The target is a KH domain-containing protein from the DPANN group.

Target sequence: MKYDINLIQQINIFEKVTRTNVKECFFFKEKLTFMVEQGMLEKSLGNNKSHLHKLEKMLQNSFKIIEFSDDLQQFIKNLIAPLRVVSIVEEDGIITIKGPDVKTKGLMIGSKAKNLRETEEIVQKYFSNLKEIKIV

Starting nanobody, numbered sequentially along the chain: EVQLVESGGGLVQPGGSLRLSCAASGFPINLFSMSWVRQAPGKGLEWIGRIGLAGITEYNPSLQSLVTISRDNSKNTLYLQMNSLRAEDTATYYCARRQFFIGGGLDYWGQGTTVTVSS

In silico complex, binder last:
Amino acid sequence: MKYDINLIQQINIFEKVTRTNVKECFFFKEKLTFMVEQGMLEKSLGNNKSHLHKLEKMLQNSFKIIEFSDDLQQFIKNLIAPLRVVSIVEEDGIITIKGPDVKTKGLMIGSKAKNLRETEEIVQKYFSNLKEIKIV
Amino acid sequence: EVQLVESGGGLVQPGGSLRLSCAASGFPINLFSMSWVRQAPGKGLEWIGRIGLAGITEYNPSLQSLVTISRDNSKNTLYLQMNSLRAEDTATYYCARRQFFIGGGLDYWGQGTTVTVSS
Repeated sequence: MKYDINLIQQINIFEKVTRTNVKECFFFKEKLTFMVEQGMLEKSLGNNKSHLHKLEKMLQNSFKIIEFSDDLQQFIKNLIAPLRVVSIVEEDGIITIKGPDVKTKGLMIGSKAKNLRETEEIVQKYFSNLKEIKIV
Repeated sequence: EVQLVESGGGLVQPGGSLRLSCAASGFPINLFSMSWVRQAPGKGLEWIGRIGLAGITEYNPSLQSLVTISRDNSKNTLYLQMNSLRAEDTATYYCARRQFFIGGGLDYWGQGTTVTVSS
């Protein structure tokens, strides 16, 4: 199996700057996404977002930092941040998210439901009981 | 070809210390997150800890006071130092390389080295 040197170099930069480990690195909604372990987001951003600003200068791609959570609802909120949710409810493996307005719901769903499907796929890797995410 | 070979296991008395080695070939170990995992007889896998690309270590909180992970990039070798060993630390110890892709996990494992803690 081959490894992507460009991706590895960006992970190395991230870890050196933030002094935190990358749990996973992937593209989500067309951004390079660094997922850090639960509890590590503030350290990764740094005081007054100092690490974030340094990374913005050093990495050539648009990127996002997210935090893993072992709570299903919180993990979904972390993935779709900074989009605001009015409520999030789980019933029988179905998550229902109430958005505050049409624009925000549209961003959650994306063109041809692309963002929603990407969100479902990522969440299902960690929470196998998830059947569906609905936006209302 | 990626290979990971653990060594340094054996019989040790309670209270003793042991350092395990994991020799890697086919890739530079400092370009990947490397983990130690153990499996006691009849039990599931227990994650011990890892060392990231920048050398930052993270440990299972229940084991943090007992173990230290280090590496020597010039020898392409990962180490697990274990101290104050108890019978419950009897297990097969594996090193593994973490993949970075969606879904995460450990993509290459060694065959393991067995540690037995007994009088």

All structures and effects on binding described here are computed, not measured.

## Step 1: Positions 102 and 108

The starting nanobody, our first template, receives threonine in place of Ile102 and arginine in place of Tyr108, both in CDR3. The pair is predicted to be neutral and is not kept. Ile102 rests against the target's Phe26 and Lys125, whereas the smaller threonine meets Met1. Tyr108 only grazes Met1, and arginine finds no lasting partner. The binder's Phe101 gains a backbone hydrogen bond with target Cys25, which may offset the lost packing.

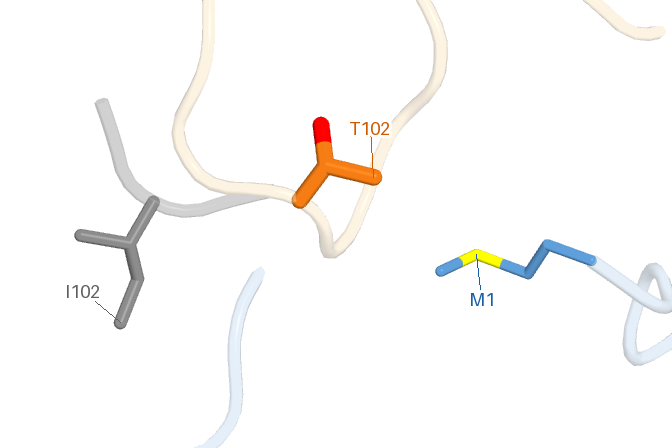
Threonine (orange) in place of Ile102 (gray) near target Met1 (blue), with the old binder laid onto the new pose. Here and below, any dashes link polar atoms that lie close in one sampled model; the discussion ignores those that don't recur across predictions.

## Step 2: Positions 53, 56 and 103

This variant has lysine in place of Leu53 and glutamine in place of Ile56 in CDR2, with tyrosine in place of Gly103 in CDR3. It is predicted to weaken binding greatly and is dropped. In the template, Leu53 lies against the target helix at Ile8, Ile11 and Asn12, Ile56 covers the loop from Arg19 to Asn21, and the Gly103 backbone bonds to Glu24. The variant cannot be placed reliably, so harm from the added polarity or bulk is only an inference.

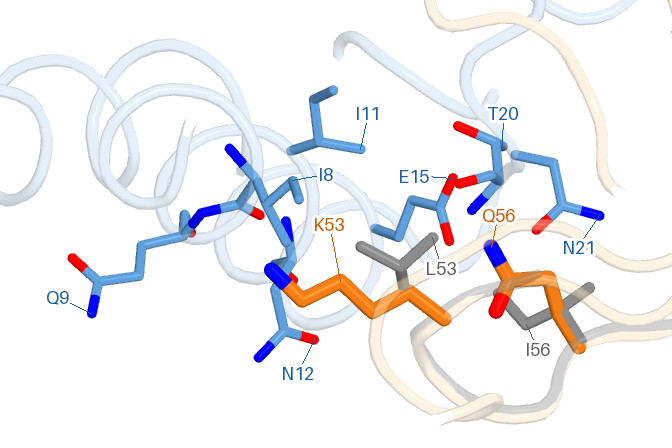
Lysine in place of Leu53 and glutamine in place of Ile56, laid onto the template's pose beside target Ile11, Asn12 and Asn21.

## Step 3: Positions 58 and 98

With aspartate in place of Glu58 in CDR2 and lysine in place of Arg98 in CDR3, the design comes out ahead in the prediction and becomes the template. The shorter aspartate keeps the hydrogen bond to target Asn21. Lysine preserves the salt bridge to target Glu24 without arginine's close approach to the positively charged Lys23. Less repulsion could outweigh the lost hydrogen bonds, including that from the binder's Gly103 to Glu24, but neither substitution is tested alone.

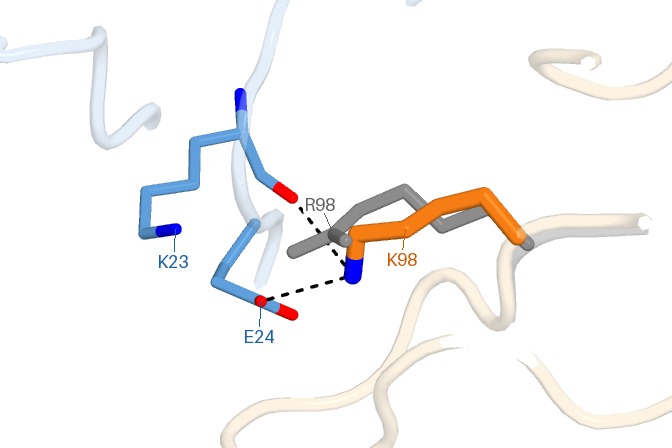
Lysine in place of Arg98, with target Lys23 and Glu24.

## Step 4: Positions 53, 98 and 102

Next come valine in place of Leu53, arginine in place of Lys98 and leucine in place of Ile102. Predicted affinity is about the same, so the template stays. Valine retains the contacts with target Ile11, Asn12 and Glu15. Leucine, like the template's isoleucine, sits among target Phe26, Ile122, Lys125 and Tyr126. Arginine again brings its charge near Lys23, which suggests that this repulsion is not decisive by itself.

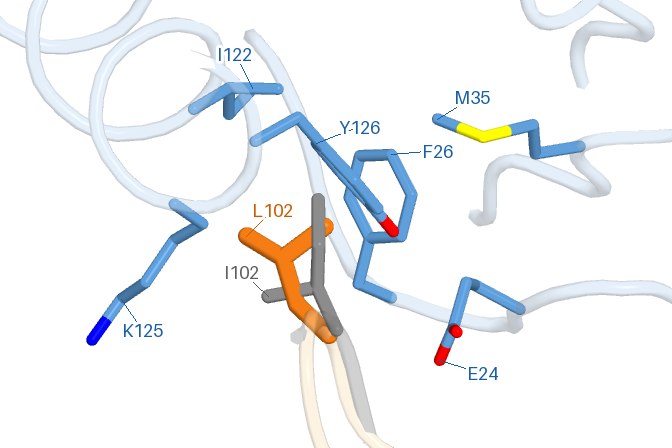
Leucine in place of Ile102, with target Phe26, Ile122, Lys125 and Tyr126.

## Step 5: Positions 54 and 106

Valine in place of Ala54 in CDR2, together with tyrosine in place of Leu106 in CDR3, is expected to enhance affinity. Both enter the template. Valine lies against target Glu15 and Lys16 as alanine does, although the backbone hydrogen bond to Glu15 is lost. Its extra carbons may cover the nonpolar stems of these long side chains better. Neither residue at 106 holds a contact with the target, so any contribution from there is unexplained.

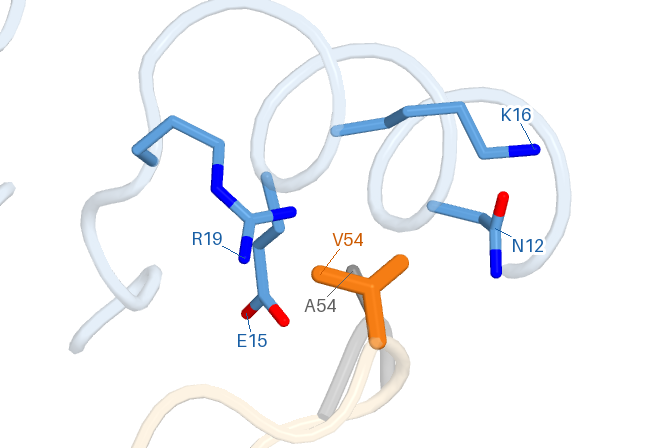
Valine in place of Ala54, with target Asn12, Glu15, Lys16 and Arg19.

## Step 6: Positions 98 and 104

CDR3 receives glutamine in place of Lys98 and tyrosine in place of Gly104. The variant comes out behind in the prediction and is set aside. In this template, Lys98 both bonds to the backbone of target Lys23 and forms a salt bridge with Glu24. Uncharged glutamine keeps only the hydrogen bond. Tyrosine merely brushes target Met1, Glu24 and Lys125, so it probably offers little in return for the lost charge pair and glycine's flexibility.

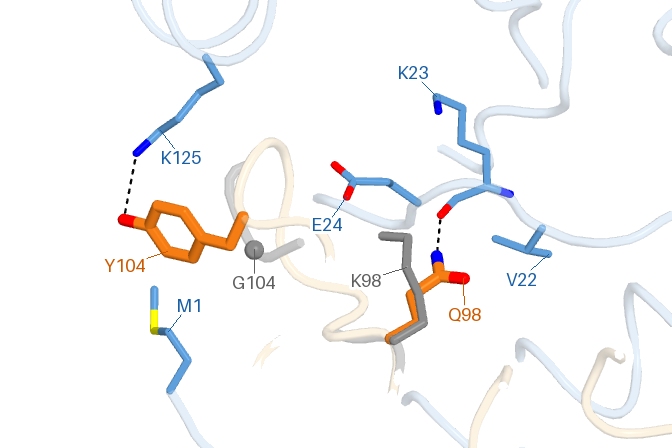
Glutamine in place of Lys98 and tyrosine in place of Gly104, with target Met1, Lys23, Glu24 and Lys125.

## Step 7: Positions 31 and 98

Tyrosine in place of Leu31 in CDR1 and tyrosine in place of Lys98 are together predicted to be neutral, leaving the template unchanged. Leu31 touches only target Ile8, while the larger ring also reaches Tyr3 and Ile5. Tyr98 trades the salt bridge with target Glu24 for a hydrogen bond and packing, and loses the bond to Lys23. A gain at one site may cancel a loss at the other.

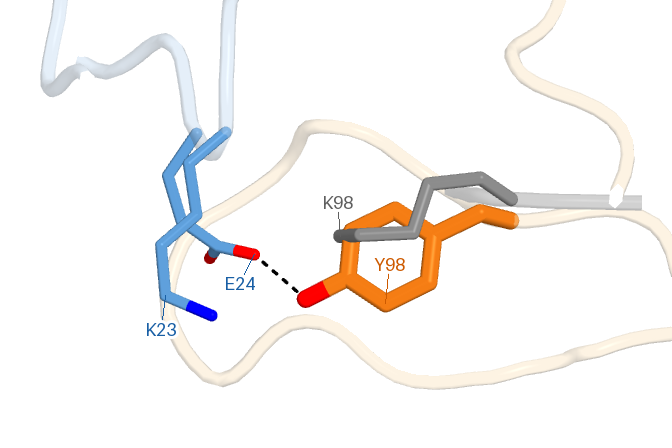
Tyrosine in place of Lys98, with target Lys23 and Glu24.

## Step 8: Positions 50 and 58

In CDR2, histidine in place of Arg50 accompanies tyrosine in place of Asp58. The combination is expected to reduce affinity and is not retained. Histidine still touches target Glu37 but lacks arginine's salt bridge. It forms a hydrogen bond to target Asn21, while Tyr58 leaves Asn21 for Glu37 and the backbone of Gln38. These rearranged contacts seem a poor exchange, though either substitution could be responsible.

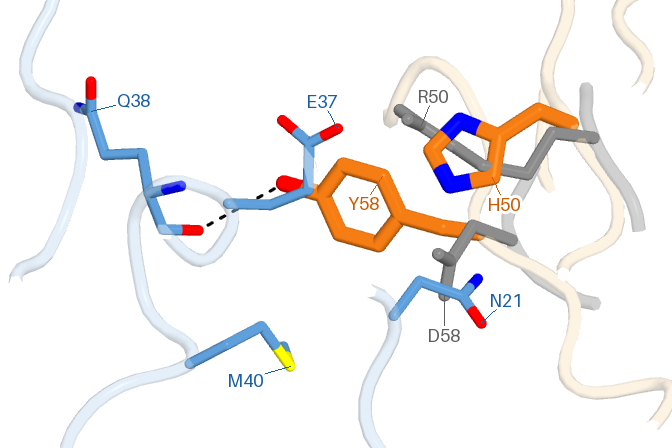
Histidine in place of Arg50 and tyrosine in place of Asp58, with target Asn21, Glu37 and Gln38.

## Step 9: Positions 53 and 100

Arginine in place of Leu53, with leucine in place of Phe100 in CDR3, is predicted to be strongly deleterious, and the template stands. Leu100 keeps the backbone pairing with target Cys25 but loses the ring's contacts with Ile11 and Val22, probably leaving a hydrophobic patch underfilled. Arg53 gives up target Asn12 and gains a salt bridge to Glu15. A new charge pair thus does not guarantee a better design.

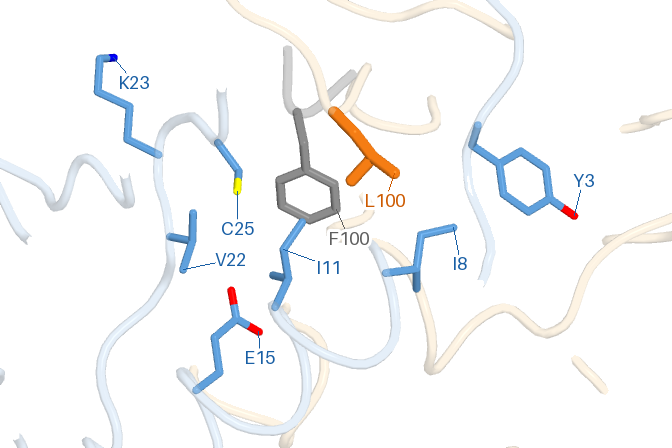
Leucine in place of Phe100, with target Ile11, Val22 and Cys25.

## Step 10: Positions 32 and 53

With tyrosine in place of Phe32 in CDR1 and valine in place of Leu53, the design falls far behind in the prediction and is discarded. Either ring at 32 contacts target Tyr3, while valine this time loses Ile11. Since valine is tolerated in step 4, suspicion falls on the added hydroxyl or on the combination, although the contacts show no clear fault in Tyr32.

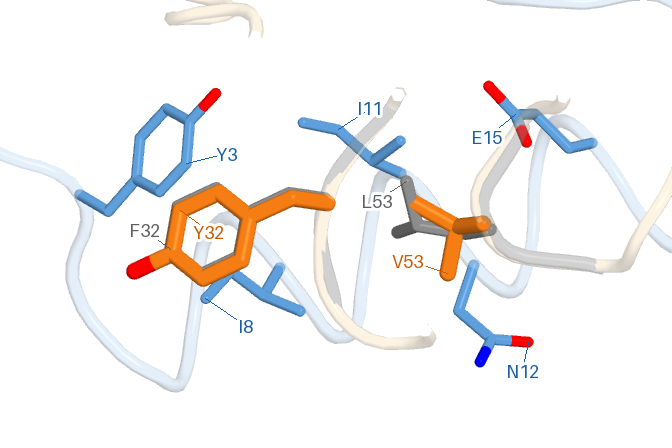
Valine in place of Leu53 and tyrosine in place of Phe32, with target Tyr3, Ile11 and Asn12.

## Step 11: Positions 31, 50 and 107

This step combines tyrosine in place of Leu31, leucine in place of Arg50 and, in CDR3, glycine in place of Asp107. It is predicted to strengthen binding, and all three join the template. As in step 7, Tyr31 spreads across target Tyr3, Ile5 and Ile8, a nonpolar surface suited to an aromatic ring. Leu50 stays against target Asn21 without the salt bridge to Glu37, which therefore appears dispensable. The binder's Leu53 adds packing against Glu15, and position 107 has no stable target contact before or after. The credit belongs to the set.

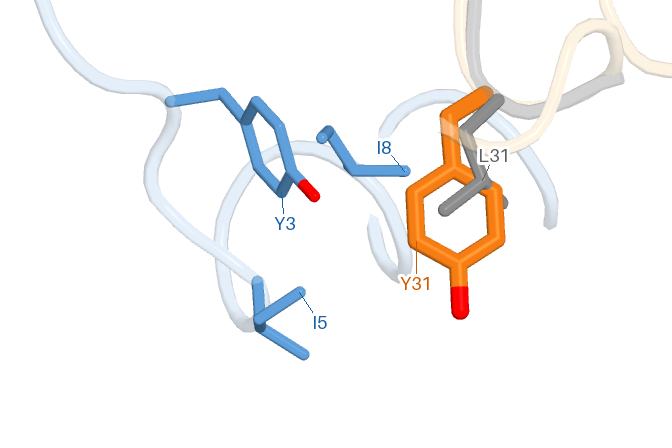
Tyrosine in place of Leu31, with target Tyr3, Ile5 and Ile8.

## Step 12: Positions 32 and 53

Tyrosine in place of Phe32 is now paired with phenylalanine in place of Leu53. Expected affinity drops sharply, so neither is kept. In the template, Phe32 meets target Tyr3 and Ile8, and Leu53 fits against Ile11, Asn12 and Glu15. Enlarging both may crowd this face of the helix, but the modelled complex is too uncertain to show it.

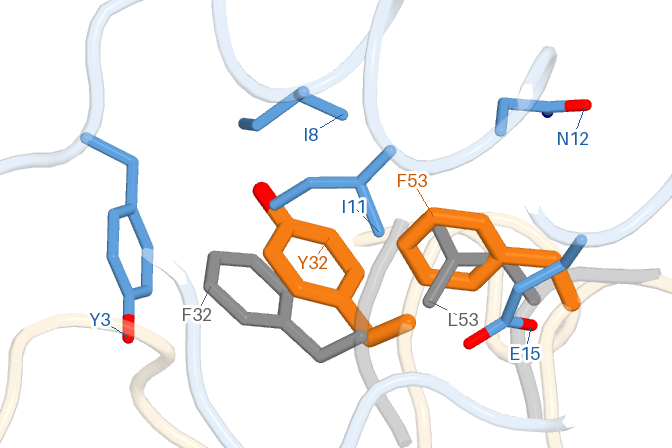
Phenylalanine in place of Leu53 and tyrosine in place of Phe32, with target Tyr3, Ile8, Ile11 and Glu15.

## Step 13: Positions 52, 53 and 102

The substitutions are histidine in place of Gly52 in CDR2, arginine in place of Leu53 and methionine in place of Ile102. They are predicted to weaken binding greatly and are left behind. Gly52 only skims target Glu15 and Asn21, where a ring may lack room, and arginine again puts charge at a site next to Ile11. With no dependable placement of the variant, these explanations and methionine's role remain uncertain.

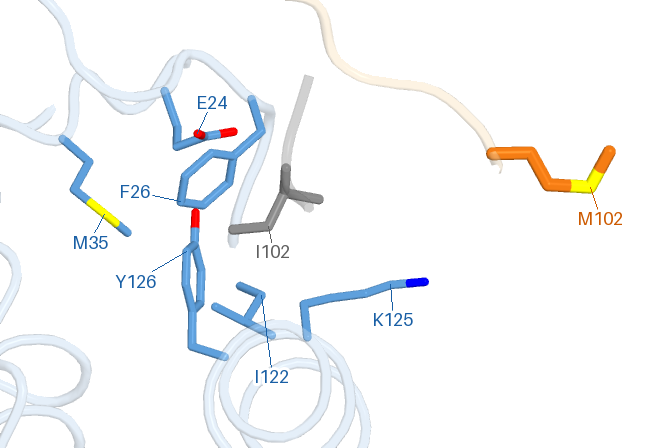
Methionine in place of Ile102, laid onto the template's pose beside target Phe26, Ile122, Lys125 and Tyr126.

## Step 14: Positions 54 and 102

A variant with threonine in place of Val54 and tyrosine in place of Ile102 comes out far behind in the prediction, so the template holds. Threonine keeps valine's contacts with target Glu15 and Lys16, though with a more polar surface. Tyrosine touches target Phe26 and Lys125 but not Ile122 or Tyr126. Because a small residue at 102 is tolerated in step 1 despite lost packing, the ring's bulk or the polarity at 54 may matter more than the missing contacts.

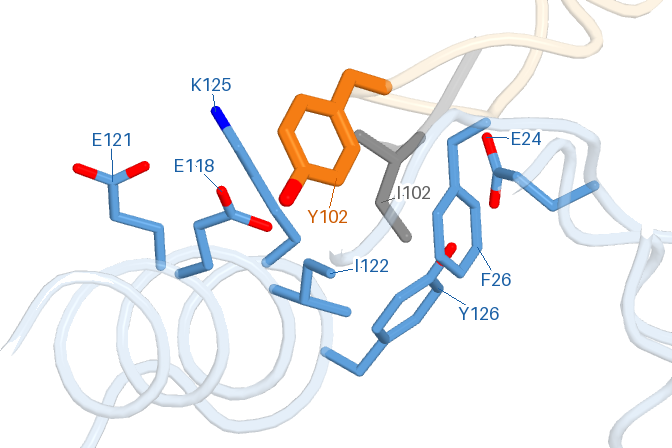
Tyrosine in place of Ile102, with target Phe26, Ile122, Lys125 and Tyr126.

## Step 15: Positions 32, 50 and 56

Here the binder carries tyrosine in place of Phe32, aspartate in place of Leu50 and threonine in place of Ile56. The set is predicted to be highly deleterious and is dropped. Tyr32 loses target Ile8, Asp50 no longer rests on Asn21, and Thr56 holds Asn21 but releases Arg19 and Thr20. The salt bridge from the binder's Lys98 to Glu24 also disappears. Such widespread losses fit the outcome without identifying a single cause.

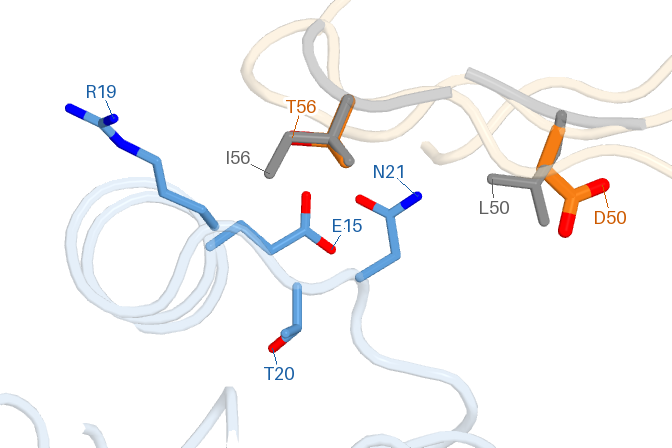
Threonine in place of Ile56 and aspartate in place of Leu50, with target Arg19, Thr20 and Asn21.

## Step 16: Positions 53, 100 and 102

Valine in place of Leu53, tyrosine in place of Phe100 and leucine in place of Ile102 are expected to reduce affinity substantially, and none is carried forward. Leu102 preserves isoleucine's contacts, and Tyr100 adds target Tyr3 to those of phenylalanine. However, Val53 loses target Ile11, the binder's Tyr31 loses Tyr3 and Ile5, and its Ile56 loses Thr20. The valine and leucine are tolerated in step 4, so the new hydroxyl may be unsettling the surrounding fit.

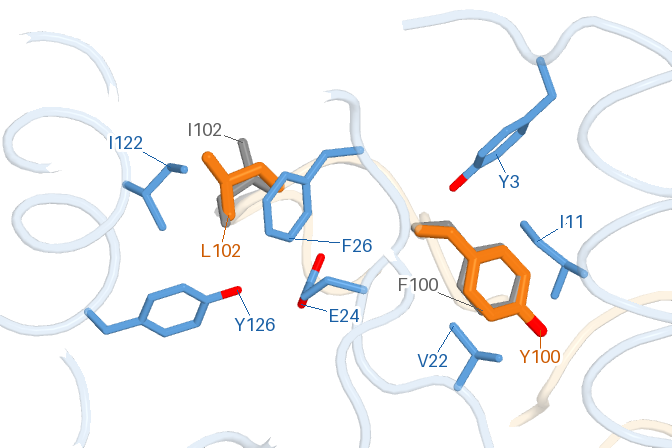
Tyrosine in place of Phe100 and leucine in place of Ile102, with target Tyr3, Ile11, Val22 and Phe26.

## Step 17: Positions 56 and 100

Valine in place of Ile56 joins tyrosine in place of Phe100. The pair is predicted to weaken binding, and the template remains. The shorter valine keeps target Arg19 and Asn21 but loses Thr20. Tyrosine retains phenylalanine's contacts and adds target Ile8, while the binder's Gly103 loses its hydrogen bond to Glu24. Thinner packing on the loop and a hydroxyl in nonpolar surroundings are both plausible costs.

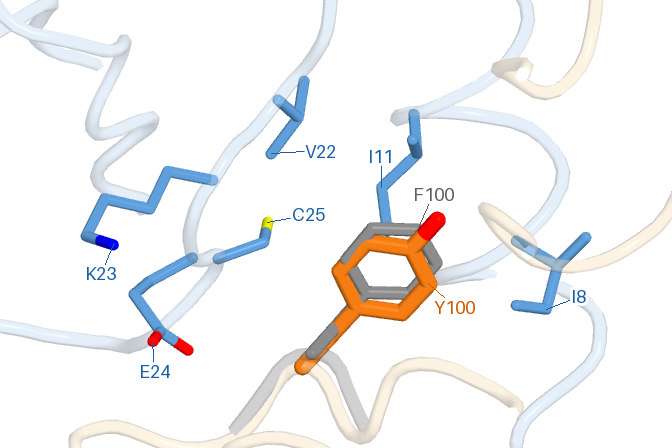
Tyrosine in place of Phe100, with target Ile8, Ile11, Val22 and Cys25.

The best design overall is the template from step 11, which comes out far ahead of the start in the prediction and has a confidently modelled interface. It carries Tyr31, Leu50, Val54, Asp58, Lys98, Tyr106 and Gly107, accumulated in steps 3, 5 and 11.

Final sequence: EVQLVESGGGLVQPGGSLRLSCAASGFPINYFSMSWVRQAPGKGLEWIGLIGLVGITDYNPSLQSLVTISRDNSKNTLYLQMNSLRAEDTATYYCARKQFFIGGGYGYWGQGTTVTVSS

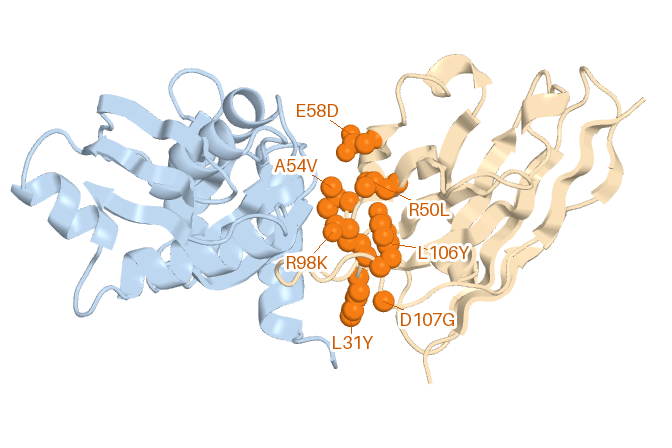
The final complex, with the target in pale blue, the binder in pale orange and side chains that differ from the start as orange spheres.

Against this target, the predictions favor closely fitted hydrophobic side chains supported by polar contacts. In CDR1, they favor tyrosine at 31 and phenylalanine at 32 over the target's Tyr3, Ile5 and Ile8. In CDR2, they favor aliphatic residues: Leu53 and Val54 on the target helix, and Leu50 and Ile56 on the following loop, where Asp58 bonds to target Asn21. In CDR3, they favor Lys98 opposite target Glu24, Phe100 on Ile11 and Val22 with its backbone paired to Cys25, and isoleucine or leucine at 102 beside Phe26.

The computed outcomes argue against tyrosine at binder positions 32, 100 and 102, leucine at 100, charged or aromatic residues at 53, smaller or polar residues at 56, and rings in place of the glycines at 52, 103 and 104. Every step changes more than one residue, so these preferences are inferred from combinations and are firmest where a pattern recurs.